# A nanobody against the strand and helix surface of TsaE

The nanobody covered a patch of TsaE where an exposed strand ran beside a helical stretch of mixed acidic and hydrophobic residues. The target was this tRNA threonylcarbamoyladenosine biosynthesis protein from the Bacteroidota/Chlorobiota group. Every structure and every change in binding came from computation, with nothing measured.

Target sequence: MSELLQSTSEQQTREAARSMASSLQRGDVVALYGELGAGKTQFVKGLCDGFRVRDAVTSPTFVILNRYSGVDGRNKEIFLFHFDLYRVQSAEEIYDLGYEEFLFGNGICVVEWAERLGTLLPSRRYDVKIAFGEGADERRISIDRVE

Starting binder: QVQLQESGGGLVAAGGSLRLSCAASGNLDIFLVVGWYRQAPGKERELVASILITGYTKYADSVKGRFTISRDNAKNTVYLAMASLKPEDTAVYYCAANKHIYLYNLRGYGGEADYWGQGTQVTVSS

Folding the sequences together gives this model.
Amino acid sequence: MSELLQSTSEQQTREAARSMASSLQRGDVVALYGELGAGKTQFVKGLCDGFRVRDAVTSPTFVILNRYSGVDGRNKEIFLFHFDLYRVQSAEEIYDLGYEEFLFGNGICVVEWAERLGTLLPSRRYDVKIAFGEGADERRISIDRVE
Amino acid sequence: QVQLQESGGGLVAAGGSLRLSCAASGNLDIFLVVGWYRQAPGKERELVASILITGYTKYADSVKGRFTISRDNAKNTVYLAMASLKPEDTAVYYCAANKHIYLYNLRGYGGEADYWGQGTQVTVSS
């Protein structure tokens, strides 16, 4: 299943992610790809909006993993685990994070700079790619379910 | 505001044991990392041990094999079991916690923490 979207603002990027959130279930993994400044963190904010997360959603320079608490469509607590792997340099650091407990757990994992995981990514996931478009605020967003 | 409260410090003879406790005023599971730091007079504060919510642990080389960090989520408490204590272990011991996992948590060096306790004195006599 593939979806291609245009976005001309941070708000539109955030709304696209909010819409995607309605399709996510516990155990899902979202791999985010895109250059620095493309809007990956705005996409995370939109996913969190869809789960009514009240935590501040940020990606400060040295943070690797955040946990956000939200609610699902049945008003039950669900956790989102937001990885930002930009500065991770080795497989040892990924293992030390305990990534398996999160990626194969009962929450939703959202991974910025997912290419750092390589073959450690689950085969069943969503791939979200955010690319710059022609206009300064334009982004092209692809959402693909991978099996 | 979440607060951390250390206890279990005191005076102990060399070779002895102590167990430090760090109780959280709220639910401990909001912290992805909890650690113990120590600061001896005239020295910089140093990481002693840390534990991630996943159970992964790190220890300073000077305490490996003698100290054990553990967490008990039911009691909202993190422990530092200290055995084979040496006079060099004399310091104020601080509990510290983060709601996030930072790069420095993975690389095993001391750094900033979001929440700090007030400290508990450990004195090891010769």

Numbering ran sequentially along each chain, without an antibody scheme. The binder's CDR3 loop paired with the target's backbone at Phe62, Ile64 and Leu65, while CDR1 lay near target Arg67 and CDR2 faced target Asp96 to Phe102. Each design edited the best binder so far, called the parent sequence.

## The strand and its neighbors

The first design combined I30E and I101M. Binder Ile30 grazed target Arg67, while binder Ile101 formed backbone hydrogen bonds with target Ile64 and Leu65 and rested against Leu65 and Leu97. The pair seemed not to matter for predicted binding, and the parent sequence stayed. Methionine kept the same contacts, suggesting that another hydrophobic side chain could serve here.

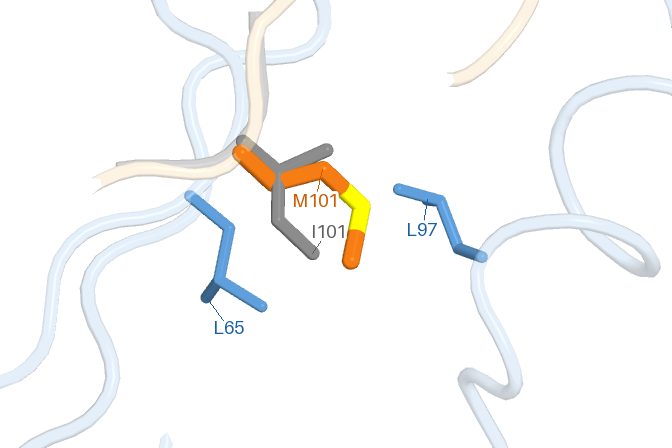
I101M is shown with target Leu65 and Leu97, with the old side chain gray, the new one orange and target residues blue. Only one of the repeated predictions is pictured each time, with dashes for its possible hydrogen bonds; the discussion ignores those that don't recur across predictions.

L32I and Y102H changed a leucine lying against target Leu65 and Arg67 and a tyrosine covering target Phe62 and Val63. They likely made a looser binder than the parent sequence. Binder Ile32 traded Arg67 for target Phe102, and the histidine retained only Val63. Either change in packing could have been responsible.

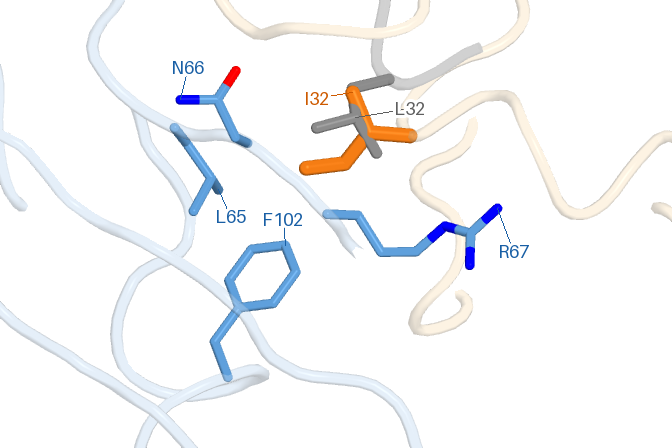
L32I is shown with target Leu65, Asn66, Arg67 and Phe102.

K58L and I101K replaced the binder's salt bridge partner for target Asp96 and its isoleucine on the strand. The complex was predicted to bind far less tightly, and no reliable binding arrangement emerged. Losing an ion pair and pushing a charge between the target's leucines were both plausible causes.

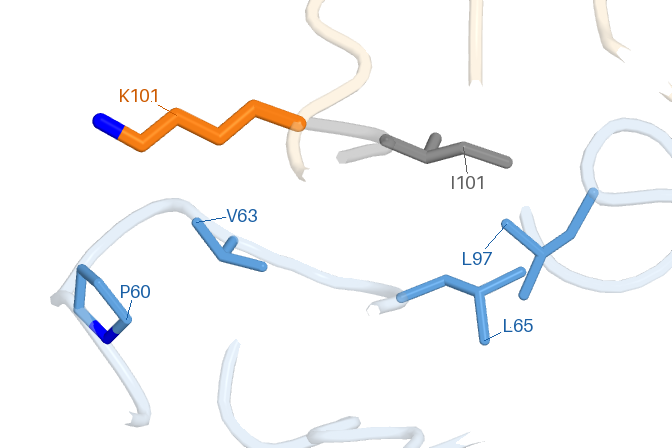
I101K, overlaid on the earlier design's pose, is shown with target Pro60, Val63, Leu65 and Leu97.

L32I returned alongside Y102F, again altering the binder's contacts with target Leu65, Arg67, Phe62 and Val63. Binding was expected to decrease. Phenylalanine touched only Val63 despite its aromatic ring, and Ile32 shifted as before. The shared L32I edit was a suspect, but it was not tested alone.

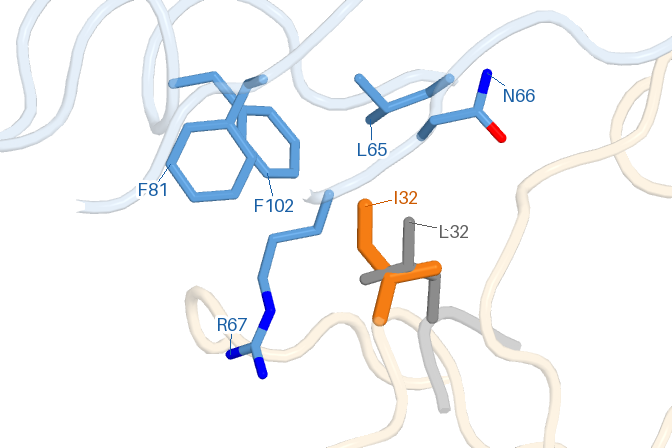
L32I is shown with target Leu65, Asn66, Arg67, Phe81 and Phe102.

V33I, K99E and H100K came together. Of the old residues, only binder His100 engaged the target, touching Val63 and hydrogen bonding to Asn66. The changes seemed to help in the prediction, and all three entered the parent sequence. Binder Lys100 lay against both residues, while binder Thr54 gained a hydrogen bond to target Glu101 and binder Tyr56 moved its hydrogen bond from target Asp96 to the Tyr95 backbone. The interface may have settled better, though no single edit could be credited.

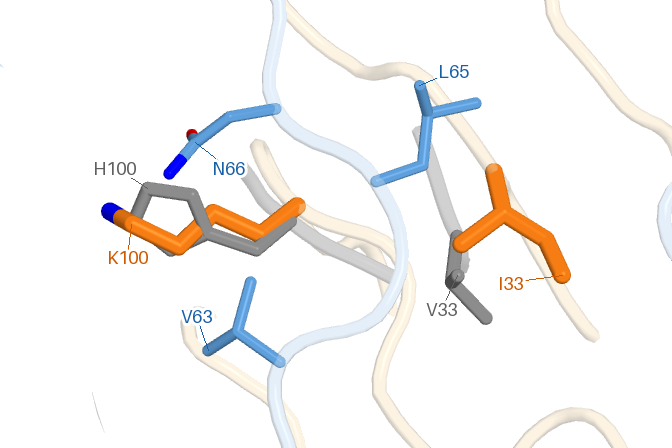
H100K and V33I are shown with target Val63, Leu65 and Asn66.

## The rim of the interface

D29Y, L32I and R107F altered both ends of the site. Binder Asp29 bonded through its backbone to target Arg67, and Leu32 covered target Leu65 to Arg67. Binder Arg107 formed a salt bridge with target Glu93 and hydrogen bonds to Gln89 and the Arg87 backbone. The edits appeared to hurt predicted binding. Tyr29 added contact with target Phe79 and Ile32 kept its neighbors, but Phe107 made no lasting contact. Losing the arginine's polar interactions was a likely cost.

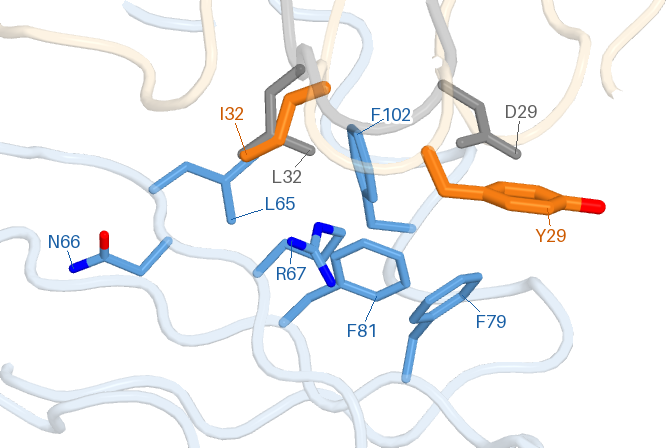
L32I and D29Y are shown with target Leu65, Asn66, Arg67, Phe79, Phe81 and Phe102.

I53V, G55S and Y56D all fell in CDR2. Binder Ile53 touched target Phe102, Gly55 brushed target Glu101, and Tyr56 met target Tyr95, Asp96 and Gly98. The result was likely a looser binder. Valine kept its contact and serine made none, but the new aspartate sat near target Glu101, and the binder's salt bridge to Asp96 disappeared. Repulsion between like charges offered a reasonable explanation.

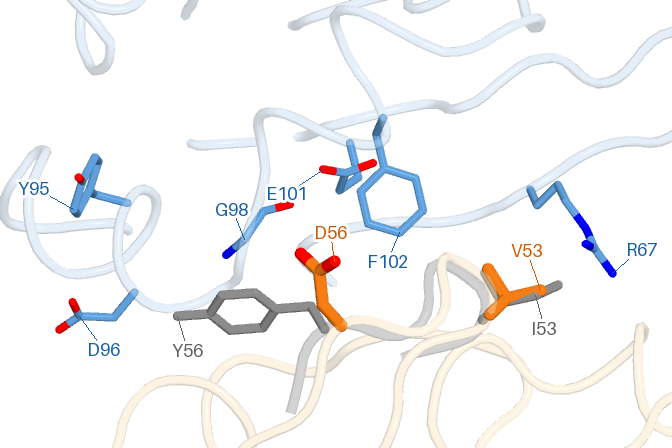
Y56D and I53V are shown with target Arg67, Tyr95, Asp96, Gly98, Glu101 and Phe102.

N98D and E112K changed two CDR3 residues that had no consistent contact with the target. The modelled complex bound more tightly, and both edits were carried forward. Neither new side chain engaged the target, so the contacts did not explain the gain.

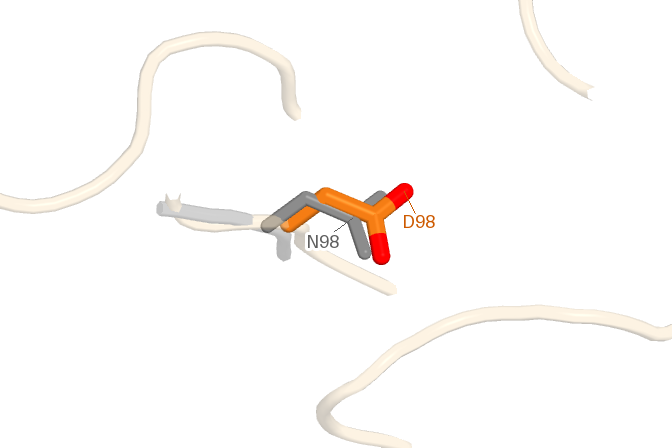
N98D is shown, with no target residue near enough to draw.

## CDR3 between strand and helix

D29S and I30V, both beside target Arg67, accompanied L103G. Binder Leu103 bonded to the backbone of target Phe62 and nestled against Phe62, Ile64 and Arg87. Binding was expected to fall relative to the parent sequence. The CDR1 contacts survived, as did the bond to Phe62, but glycine supplied no side-chain packing. Backbone pairing alone was probably insufficient.

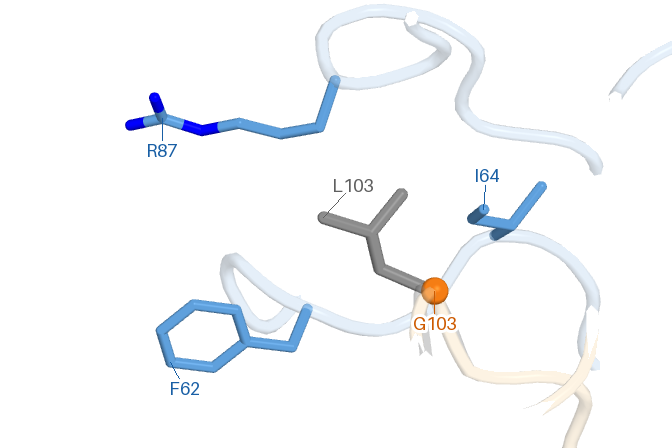
L103G is shown with target Phe62, Ile64 and Arg87.

L32Y and L106W enlarged two binder leucines, the first over target Leu65 to Arg67 and the second against target Ile64 and Leu97. The predicted effect was a large loss of binding. Tyr32 lost touch with Asn66, Trp106 extended to target Asp96, and binder Lys58 lost its salt bridge there. The extra bulk may have disturbed a close fit.

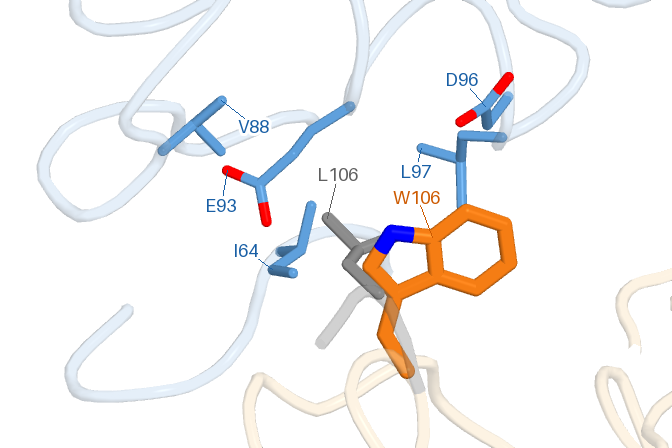
L106W is shown with target Ile64, Val88, Glu93, Asp96 and Leu97.

T54H and L106N replaced a threonine that contacted target Glu101 and Phe102 and the leucine against Ile64 and Leu97. They seemed to hurt computed binding. Histidine kept both neighbors but lost the hydrogen bond to Glu101. Asparagine bonded to the target's Glu93 backbone, yet binder Ile101 lost contact with Leu97. A polar group probably suited this hydrophobic spot poorly.

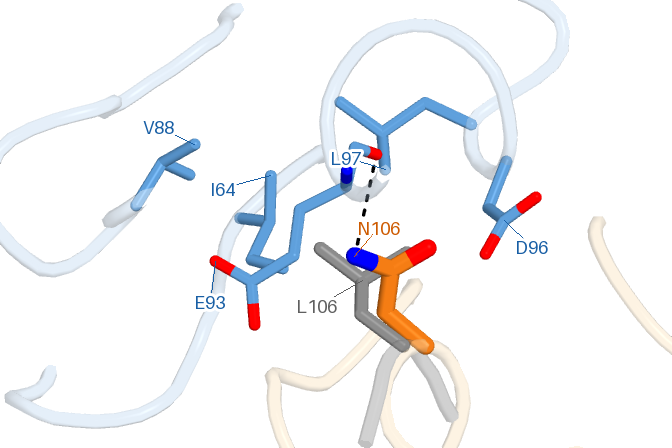
L106N is shown with target Ile64, Val88, Glu93, Asp96 and Leu97.

I30V, K58R and Y102L changed binder residues touching target Arg67, Asp96 and Val63, respectively. Together they likely loosened binding. Each replacement kept its partner, including the salt bridge, although binder Leu106 lost contact with target Ile64. The contacts gave no clear cause.

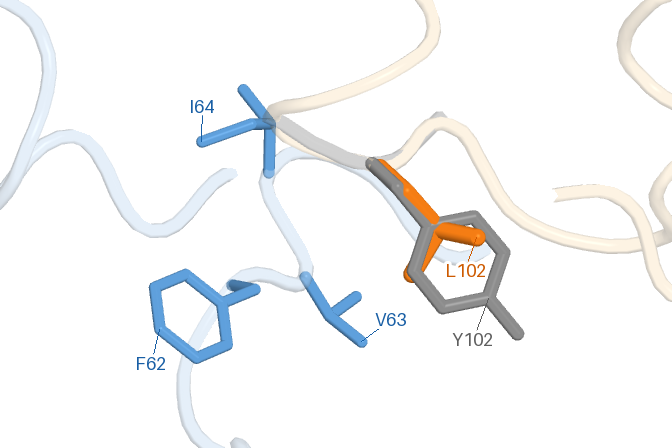
Y102L is shown with target Phe62, Val63 and Ile64.

D29Y and L106P revisited the backbone contact with target Arg67 and the packing against Ile64 and Leu97. This complex was predicted to bind much less tightly. Tyr29 again reached target Phe79, but proline made no stable contact, and binder Arg107 lost its bonds to target Arg87 and Glu93. Proline's constrained backbone may have reshaped the loop.

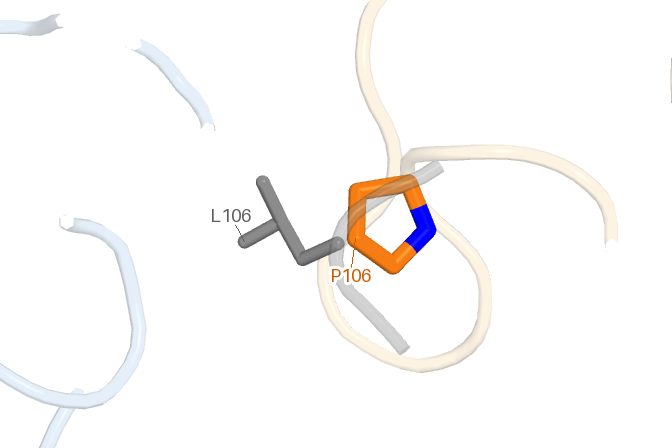
L106P is shown with the old binder overlaid on the new pose and no target residue near enough to draw.

## CDR1 and the helical face

L28I and D29S changed a binder residue with no regular target contact and the one whose backbone bonded to target Arg67. Binding was expected to stay level, and the parent sequence was retained. Serine preserved the bond, which evidently did not need aspartate's side chain.

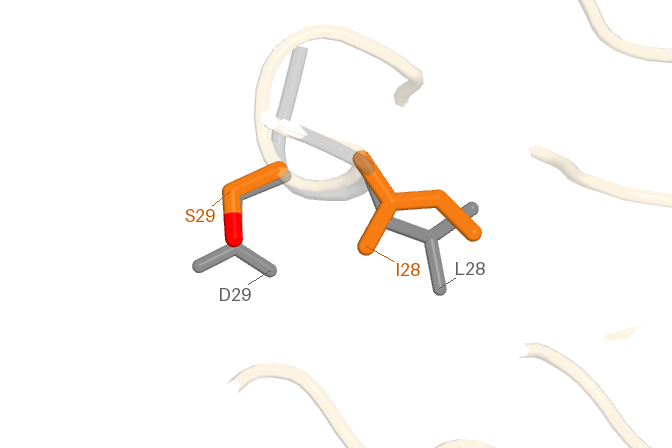
D29S and L28I are shown, with no target residue near enough to draw.

I30E and L106R placed charges at the light contact with target Arg67 and the hydrophobic contact with Ile64 and Leu97. The changes seemed to weaken modelled binding. Arginine bonded to the target's Asp96 backbone but left Ile64, and binder Ile101 lost Leu97. Since I30E had been tolerated in an earlier pair, L106R was the likelier cause.

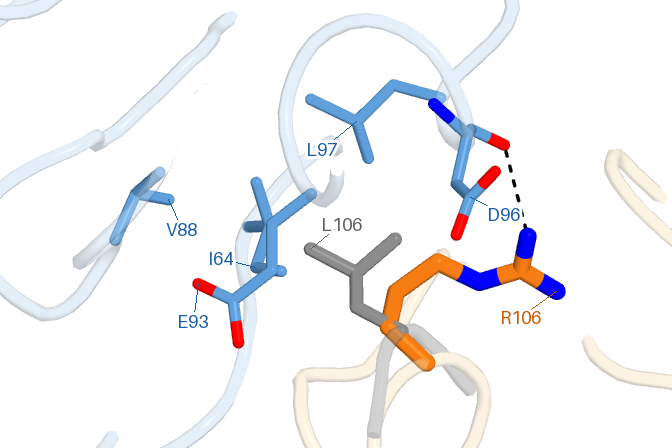
L106R is shown with target Ile64, Val88, Glu93, Asp96 and Leu97.

Y56R and Y109E replaced one tyrosine resting on target Asp96 and another with no persistent contact. They appeared to improve predicted binding, and both joined the parent sequence. Binder Arg56 formed salt bridges with target Glu100 and Glu101, bonded to the Tyr95 backbone and lay against Tyr95 and Gly98. Binder Glu109 remained unengaged. Charge complementarity was the likely reason, consistent with the earlier Y56D design, although neither edit was isolated.

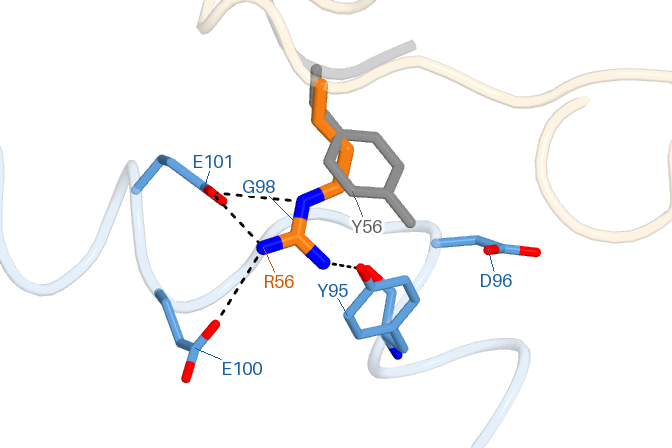
Y56R is shown with target Tyr95, Asp96, Gly98, Glu100 and Glu101.

I101G, Y102F and R107S altered the binder's contacts with target Leu65 and Leu97, with Val63, and with Glu93, respectively. The binder was likely far looser, and its position on the target could not be modelled reliably. Removing a central hydrophobic side chain along with a salt bridge probably left CDR3 poorly anchored.

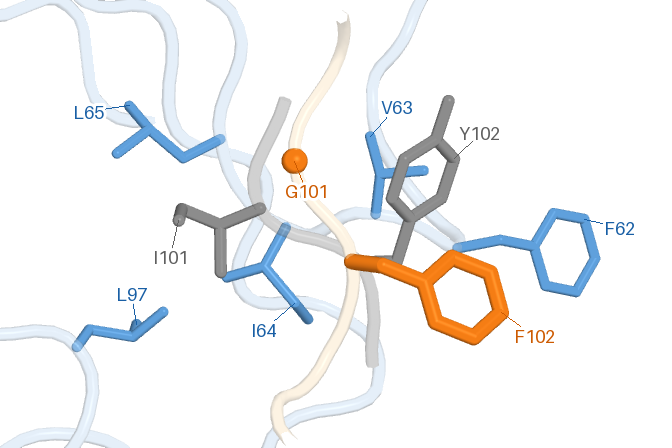
I101G and Y102F are shown with target Phe62, Val63, Ile64, Leu65 and Leu97.

## The whole interface

The best design carried V33I, Y56R, N98D, K99E, H100K, Y109E and E112K. It was predicted to bind far better than the starting nanobody, with a confidently modelled interface.

Final binder: QVQLQESGGGLVAAGGSLRLSCAASGNLDIFLIVGWYRQAPGKERELVASILITGRTKYADSVKGRFTISRDNAKNTVYLAMASLKPEDTAVYYCAADEKIYLYNLRGEGGKADYWGQGTQVTVSS

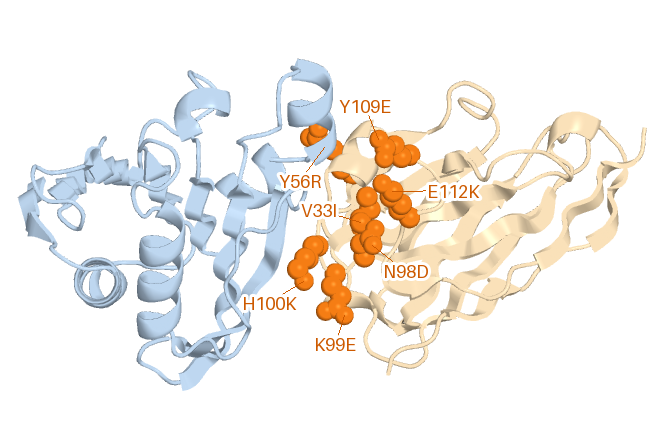
The final complex is shown with the target pale blue, the binder pale orange and the side chains differing from the start as orange spheres.

The predictions favored a CDR3 paired with the target's backbone from Phe62 to Leu65 and supported by hydrophobic side chains: isoleucine or methionine at binder position 101 and leucine at 103 and 106. Lysine at binder position 100 suited target Val63 and Asn66. No design replacing binder Leu32 or Tyr102 improved, whereas positions 28 to 30 appeared more tolerant.

Around that core, the predictions favored positive charges facing the target's acids: binder Arg56 toward Glu100 and Glu101, Lys58 toward Asp96, and Arg107 toward Glu93. With the caution that edits always came in groups, they argued against an acid at binder position 56, lysine at 101, glycine at 101 or 103, and a bulky, polar, charged or proline residue at 106.